# Reshaping a nanobody against a bacterial DUF433 protein

The starting design was a 126-residue nanobody (VHH) that had no settled position on its target, a bacterial DUF433 domain-containing protein. Every structure and binding outcome described here was computed, not measured.

Target sequence: MALVVSDPDILGGEPVFAGTRVPIKNLTDYLEGGDTLDTFLDHFPSVRREQAVAFLEAAREHLAAVAATAAE

Starting nanobody: DVQLVESGGGLVQAGGSLRVSCAASGRTFSTRLMGWFRQAPGKEREFVAAISSSDGSTYYADSVKGRFTISRDSAKNTVYLQMNSLKPEDTAVYYCAATPVSSIDTFRHYGEGGYWGQGTQVTVSS

Backbone model:
């Protein structure tokens, strides 16, 4: 099951956490602003902690892979 | 971690003007949008206006365009709503809201996150 979906009928295709109308950008906006993951989850209760954590882990893994390829 | 305190509400005659203020404290550097919502008795809370801290862009509900002006004093971390040509229909509790979210579409949806003040009553008599 995908972590992130883009559906034209949800916010014009804005990438959201699967099963929600919450953009993944909202999580990164909160963290960049100095809010905790707990605060984000409290403010957007349709997002499960497991979804937010999996998103962050996938982003880390992707960027690490990109960096390794660039060093070649 | 952001606290919002509204002030400046009161009673005003139709056609008059009033300015409400929202002072922000705490981790105010994190907020990307600040603005105002209002709720009349027996009605749902509705978006009124917002201002972006990054570029100063302003956004208004159609019902208030041309009559209300939102502004920000970044030195005081305070947002103002100047309300002119007031109508009895503008009677409501006005709530200040702030969010680290950068998307105006997300901010306009009531209940989708953000920090909120306690509200200030504005009453417009005919």

Numbering runs sequentially along each chain, not by an antibody scheme. Target residues are always labelled as such; all others belong to the nanobody, whose binding loops are CDR1, CDR2 and CDR3. In each round, a script applied swaps to the baseline, the best design up to that point.

## Round 1: S102G/E112G/G114L/Y115F

These swaps all fell in CDR3, where the original residues had no assignable contacts. Their predicted effect on binding was detrimental, and they were dropped. The variant also lacked a reliable placement, so contacts could not explain the decline.

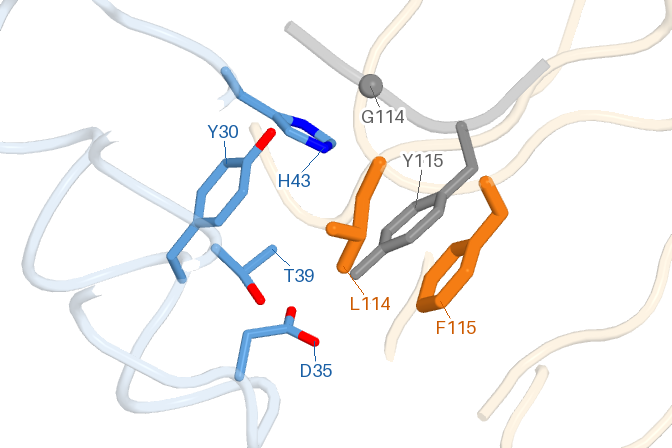
G114L/Y115F near target Y30, D35, T39 and H43, with old side chains in gray, new ones in orange and target residues in blue. The close-ups each come from a single predicted structure, whose polar contacts are dashed; the text counts only contacts that most of the models share.

## Round 2: S30D/Y115D

Aspartate replaced a CDR1 serine and a CDR3 tyrosine, neither with a known partner. The binding outlook was likely negative, and the starting design remained the baseline. With the added negative charge, the nanobody still found no definite site.

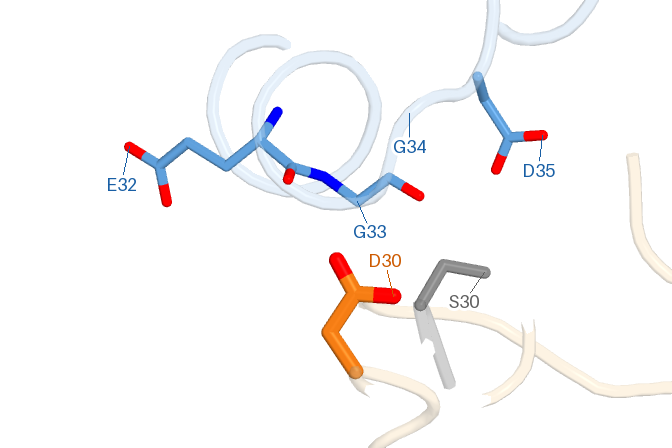
S30D beside target E32, G33, G34 and D35.

## Round 3: T106Y/Y110F

In the still unplaced CDR3, a small threonine became tyrosine, and a tyrosine lost its hydroxyl. As modelled, the pair appeared to enhance binding, and it became the baseline.

The nanobody now took up a well-defined position, with Y106 against target P23 and F44, and F110 against target L11 and R21. Aromatic rings suit such neighbours, including the hydrocarbon stretch of arginine, so burying nonpolar surface probably anchored the loop. Neither swap could be credited separately.

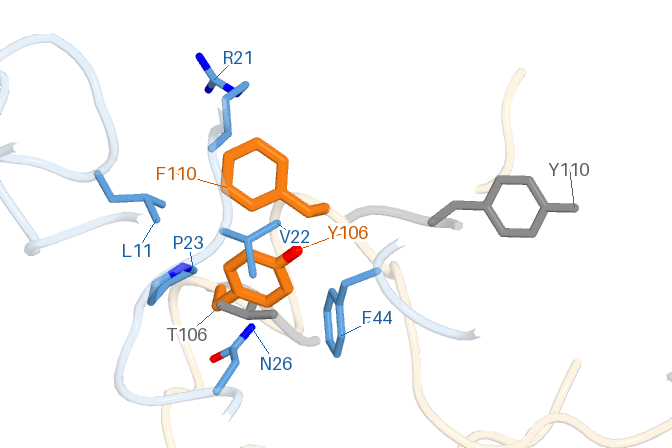
T106Y/Y110F among target L11, R21, P23 and F44.

## Round 4: S103V/H109R

Neither S103 nor H109, both in CDR3, had touched the target consistently. Under this variant, interaction was predicted to be favoured, and both swaps were kept.

V103 nestled against target E14, P23 and K25, while R109 only grazed target L11. Elsewhere, R32 gained packing with target D29 and Y106 with target R21, although E112 left target F44. Valine plausibly covered the proline ring and the carbon stems of its charged neighbours better than serine had, but it was not tested alone.

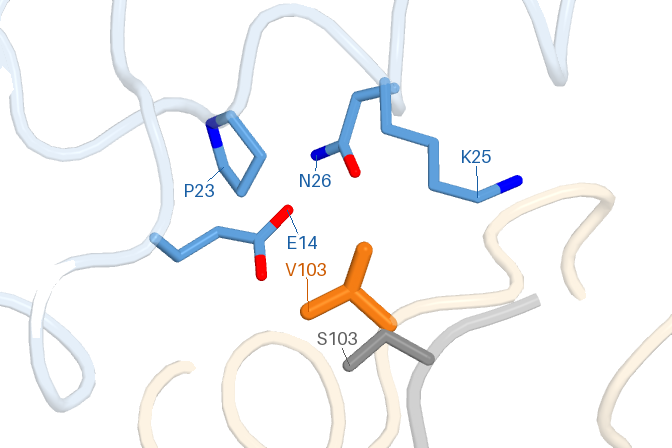
S103V facing target E14, P23, K25 and N26.

## Round 5: P100V/Y106F/Y115T

In CDR3, P100 had rested on target Y30, and Y106 on target L11, R21, P23 and F44. Y115 had hydrogen-bonded to target D35 and leaned on target H43. Relative to the baseline, the variant was predicted to bind far worse and was discarded.

V100 still met target Y30, but F106 lost target R21 and T115 made no lasting contact. The backbone hydrogen bonds from G114 to target Y30 and H43 also disappeared. The loss of polar contacts at the loop's end may have contributed, as may the missing hydroxyl at 106.

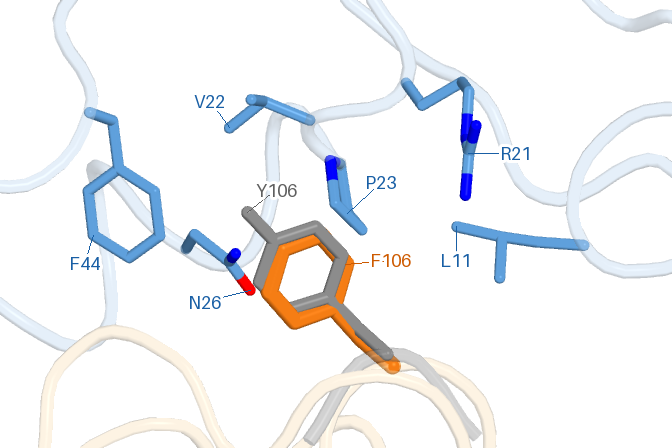
Y106F surrounded by target L11, R21, P23 and F44.

## Round 6: T31I/P100R

T31 in CDR1 had no regular partner, while P100 lay against target Y30. The computed effect on binding was detrimental, so the baseline stood.

I31 remained unengaged. R100 kept the packing and added a salt bridge to target D35, but Y115 lost its hydrogen bond to that aspartate, and G114 lost its bonds to target Y30 and H43. In this version of the loop, accommodating arginine seemed to cost more than it returned.

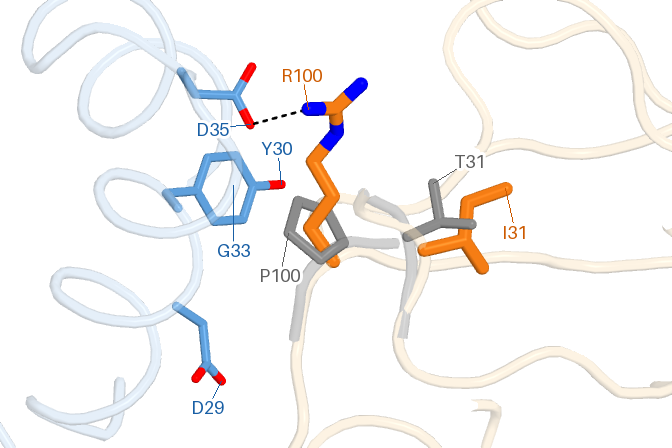
P100R and T31I near target D29, Y30, G33 and D35.

## Round 7: R27S/P100A/R109Y/G113A

R27 in CDR1 had formed a salt bridge with target D35 and a hydrogen bond to the backbone of target G33. P100 sat on target Y30, R109 brushed target L11, and G113 skimmed target Y30, H43 and F44. The predicted binding outlook was negative, and the set was rejected.

Of the new residues, only A100 held its contact. V101 slipped off target Y30, and G114 lost its backbone bonds. The damage was probably shared between CDR1 and CDR3.

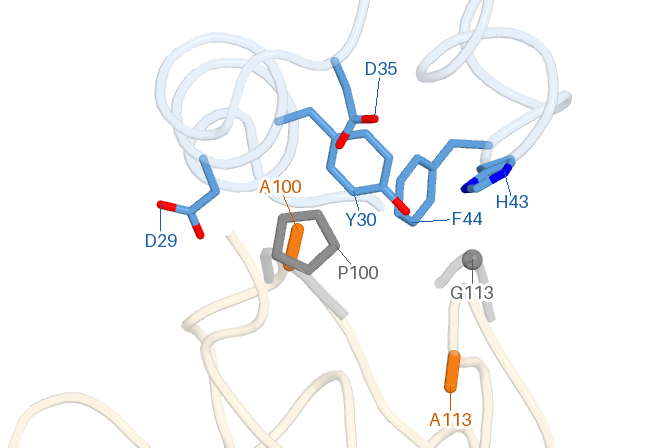
P100A/G113A alongside target Y30, D35, H43 and F44.

## Round 8: P100R/D105E

Arginine again replaced the proline lying on target Y30, while D105, at the fringe of target L11, grew by one carbon. In the model, this appeared to impair binding, and it was not kept.

E105 stayed peripheral, and R100 paired with target D35. G113 gained a backbone hydrogen bond to target Y30, but V101 lost its packing there and G114 its backbone bonds, suggesting an unprofitable rearrangement of the loop.

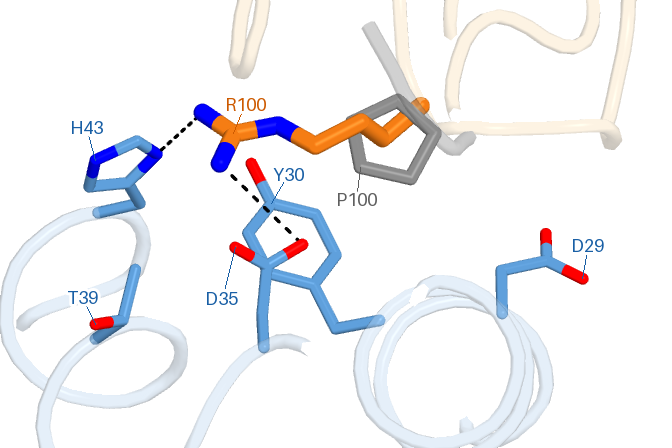
P100R with target D29, Y30, D35, T39 and H43.

## Round 9: S52V/P100R

S52 in CDR2 had made no persistent contact, whereas P100 met target Y30. Interaction was expected to be disfavoured under this variant, leaving the baseline unchanged.

V52 found no partner. The R100 salt bridge and G113 hydrogen bond reappeared, but V101 and G114 lost their contacts with target Y30, and R32 its bond to the backbone of target D29. Similar declines with different companion swaps suggested that R100 fitted poorly into the loop as it then stood.

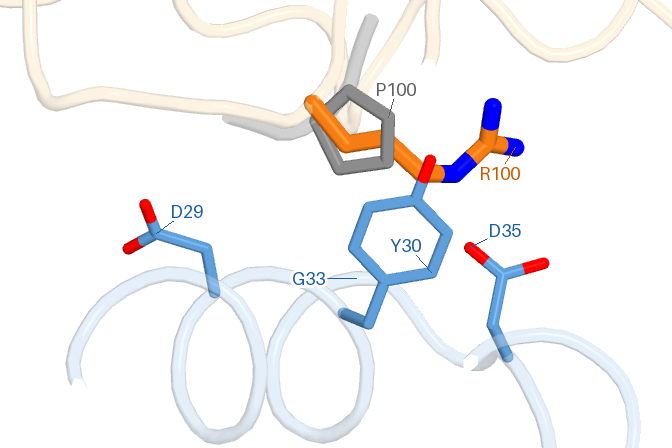
P100R next to target D29, Y30, G33 and D35.

## Round 10: S30D/Y106I/Y115W

S30 had touched target G33 and hydrogen-bonded to its backbone. Y106 covered the patch around target P23 and F44, and Y115 engaged target D35 and H43. Compared with the baseline, predicted binding was far worse, and the swaps were abandoned.

No dependable binding position remained. Branched isoleucine may have been a poor substitute for a flat ring, and D30 may have been repelled by target D35, but these explanations could not be separated from the added bulk of W115.

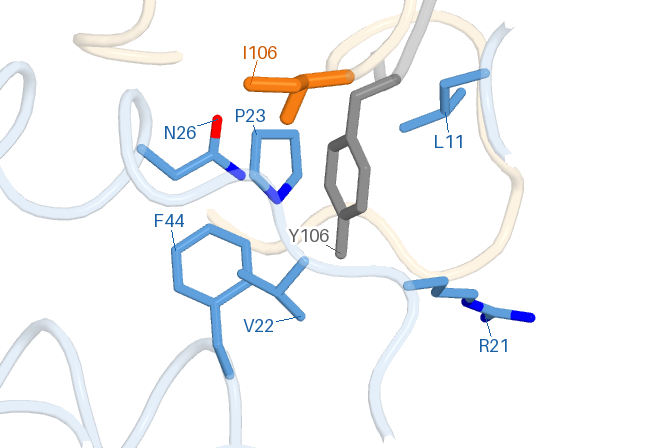
Y106I, laid onto the earlier design's pose, near target L11, R21, P23 and F44.

## Round 11: F29S/S53W/V103L

F29 in CDR1 and S53 in CDR2 had no stable contacts, while V103 lay against target E14, P23 and K25. The modelled effect on binding was favourable, and all three swaps entered the baseline.

L103 met the same partners, and S29 and W53 stayed unengaged. V101 lost its packing with target Y30, as did Y106 with target R21, so those contacts seemed dispensable. The longer leucine may have filled its site better, although the contacts alone did not explain the gain.

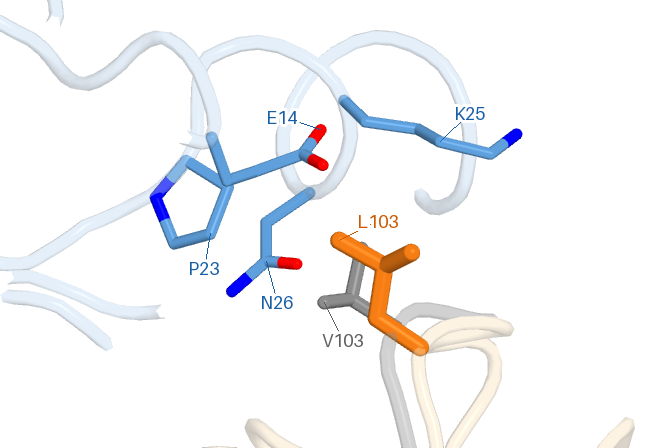
V103L against target E14, P23, K25 and N26.

## Round 12: P100R/Y106M

P100 had leaned on target Y30, and Y106 on target L11, P23 and F44. The computed binding outlook was strongly negative, and the pair was dropped.

The nanobody no longer docked in a definite way. Earlier P100R variants had stayed in place, which cast suspicion on methionine: it is hydrophobic, but flexible and without tyrosine's broad face or hydroxyl.

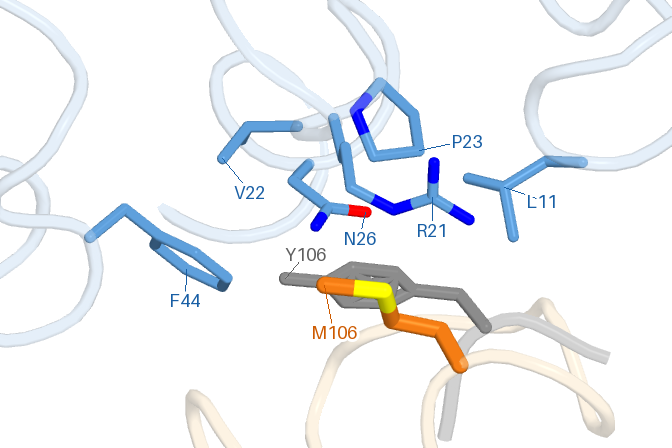
Y106M amid target L11, R21, P23 and F44.

## Round 13: Y106K/G114L

Lysine replaced the ring on target L11, P23 and F44, and leucine replaced the glycine whose backbone bonded to target Y30 and H43. As modelled, this appeared to impair binding severely, so the baseline was retained.

The placement became uncertain. Burying a charge on a nonpolar patch is costly and offered a likely reason, though L114 may also have disturbed the loop.

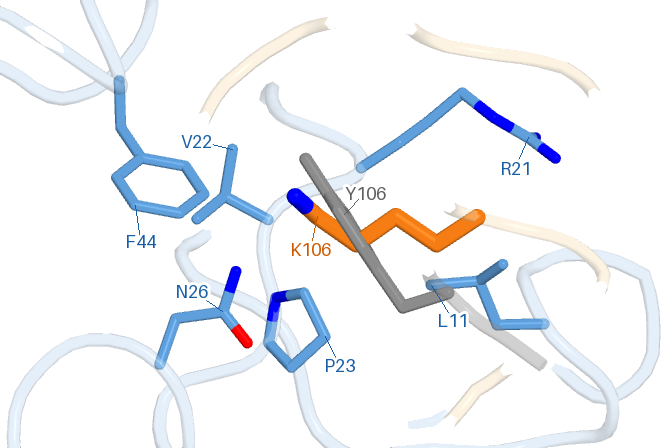
Y106K near target L11, P23, N26 and F44.

## Round 14: V101A/Y106K

V101 had packed against target N26, and Y106 against target L11, P23 and F44. Under this variant, interaction was predicted to be heavily disfavoured, and neither swap survived.

Again no clear position emerged. Since G114 was intact this time, the shared lysine looked the likelier cause, with the shorter A101 possibly adding to the loss.

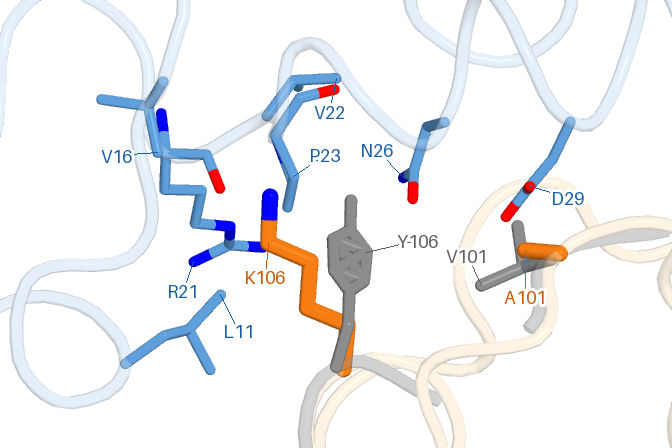
Y106K and V101A, overlaid on the earlier design's pose, with target L11, P23, N26 and D29.

## Round 15: S102D/Y106R

S102 had hydrogen-bonded to target K25 and D29, reaching the latter through its backbone as well. Y106 occupied its nonpolar patch. Relative to the baseline, the variant was expected to bind far worse and was set aside.

Its contacts could not be assigned reliably. Aspartate probably put a negative charge beside target D29 where serine could donate a hydrogen bond, while arginine brought charge to a surface better suited to a ring.

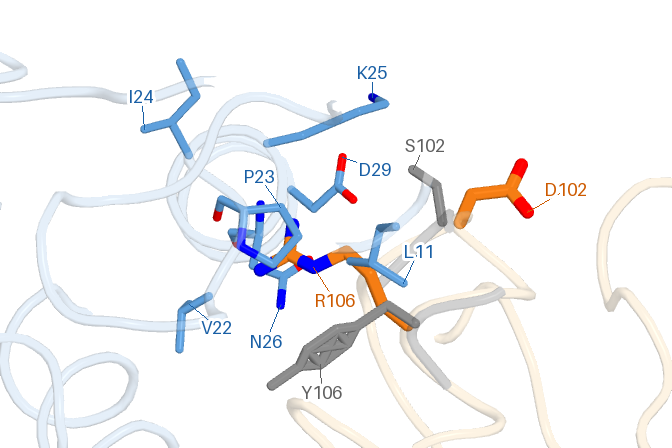
Y106R and S102D, superimposed on the earlier design's pose, near target L11, P23, K25 and D29.

## Round 16: P100A/S102L/Y106F/G114N

All the old residues had been engaged: P100 with target Y30, S102 with target K25 and D29, Y106 with target L11, P23 and F44, and G114 with target Y30 and H43. The predicted effect on binding was highly detrimental, and the baseline held.

The complex lost its defined arrangement. Leucine could not replace serine's side-chain hydrogen bonds, and a second steep decline involving F106 hinted that tyrosine's hydroxyl mattered, though neither swap was isolated.

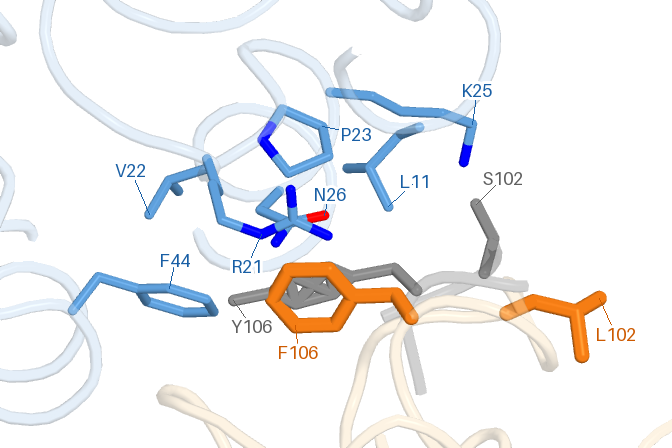
Y106F and S102L among target L11, P23, K25, N26 and F44.

## Round 17: S57T/P100R/G111P/G114R

S57 in CDR2 and G111 in CDR3 had lacked steady partners. P100 rested on target Y30, and the G114 backbone bonded to target Y30 and H43. The predicted binding outlook was positive, and the whole set joined the baseline.

R100 lay along target Y30 and D35, forming a salt bridge with the latter. P111 just reached target R21, while T57 and R114 made no consistent contact. R27 lost its hydrogen bond to target G33, R32 its salt bridge to target D29, and Y106 its packing with target L11.

Contacts did not explain the gain, since losing variants had also traded G114's bonds for this salt bridge. Replacing flexible glycines may have steadied CDR3 in a shape that accommodated R100.

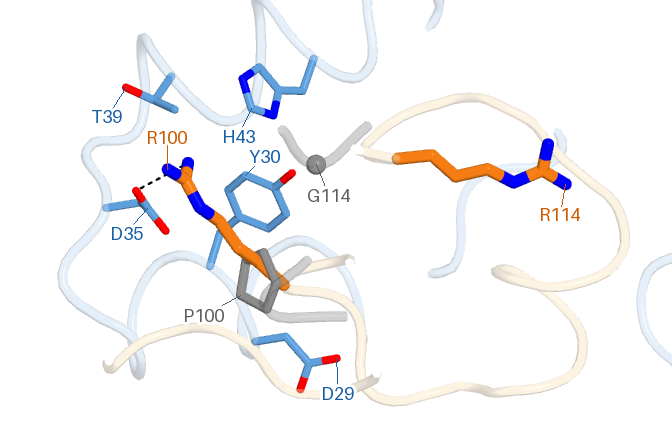
P100R/G114R beside target Y30, D35, T39 and H43.

## Round 18: S102D/P111I

S102 had hydrogen-bonded to target K25 and D29, while P111 lightly touched target R21. The modelled pair appeared to weaken binding greatly and was rejected.

The nanobody lost its settled position even with Y106 present. This supported the idea of repulsion between D102 and target D29, although removing the proline could also have loosened the loop.

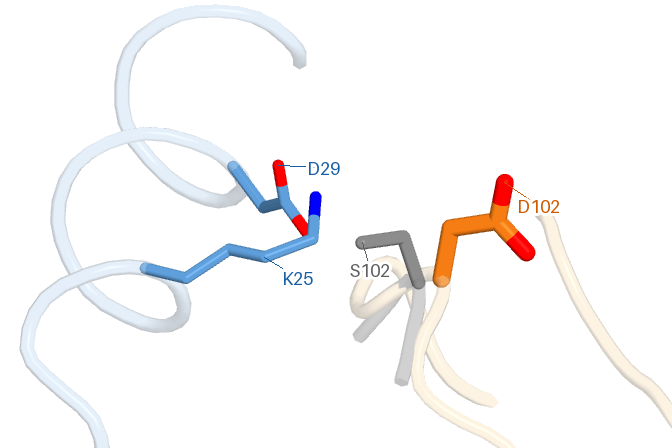
S102D with target K25 and D29.

## Round 19: S30K/R100E/F110I/Y115R

S30 had touched target G33, R100 target Y30 and D35, and F110 target L11 and R21. Y115 by now only grazed target H43. Interaction was predicted to be disfavoured, and the swaps were not adopted.

K30 formed a salt bridge with target D35 and a hydrogen bond to the backbone of target G34. R115 hydrogen-bonded to target H43, I110 kept the old partners, and some packing was gained elsewhere. However, E100 placed its negative charge close to target D35, and E112 lost its salt bridge to target R21. These electrostatic costs may have outweighed the new contacts.

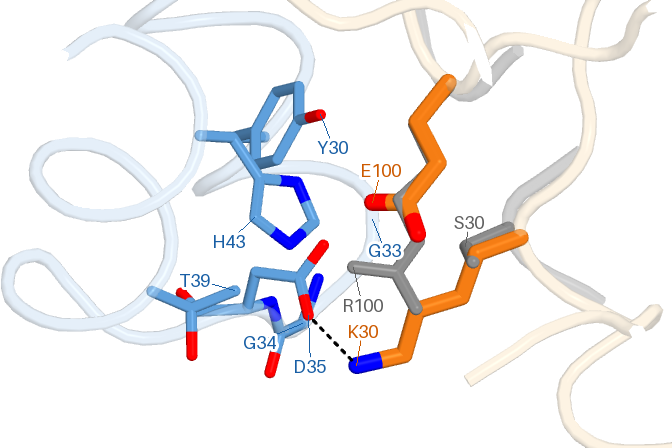
R100E and S30K near target Y30, G33, G34 and D35.

## What the predictions favoured

The best design came from round 17 and was predicted to bind far better than the start, with a well-defined interface. It carried F29S/S53W/S57T/P100R/S103L/T106Y/H109R/Y110F/G111P/G114R.

Final nanobody: DVQLVESGGGLVQAGGSLRVSCAASGRTSSTRLMGWFRQAPGKEREFVAAISWSDGTTYYADSVKGRFTISRDSAKNTVYLQMNSLKPEDTAVYYCAATRVSLIDYFRRFPEGRYWGQGTQVTVSS

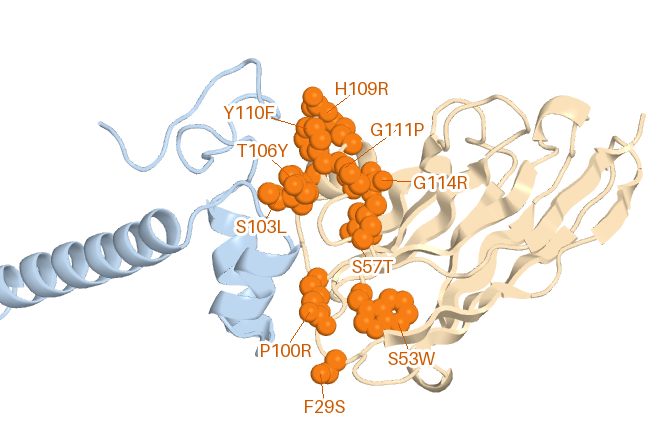
The whole final complex, with the target in pale blue, the nanobody in pale orange and side chains that differ from the start as orange spheres.

The predictions favoured an interface carried mainly by CDR3. Its nonpolar part had tyrosine at 106 on target P23 and F44, phenylalanine at 110 on target L11 and R21, and an aliphatic side chain at 103 over target E14, P23 and K25. V101 on target N26 and R109 on target L11 added packing.

Around this core, the models favoured complementary polar groups: a small hydrogen-bonding serine at 102 for target K25 and D29, and acidic E112 for target R21. R27 and R100 paired with target D35, while S30 and R32 in CDR1 met target G33 and D29, respectively. R100 was part of an improvement only alongside S57T/G111P/G114R, so those swaps are best treated as a set.

The predictions argued against acidic residues at 100 or 102, close to the target's aspartates, and most consistently against replacing Y106, since every variant that did so fared far worse, even with phenylalanine. Because swaps always came in groups, these preferences remained inferences, and the value of the noncontacting S29, W53 and T57 was unresolved.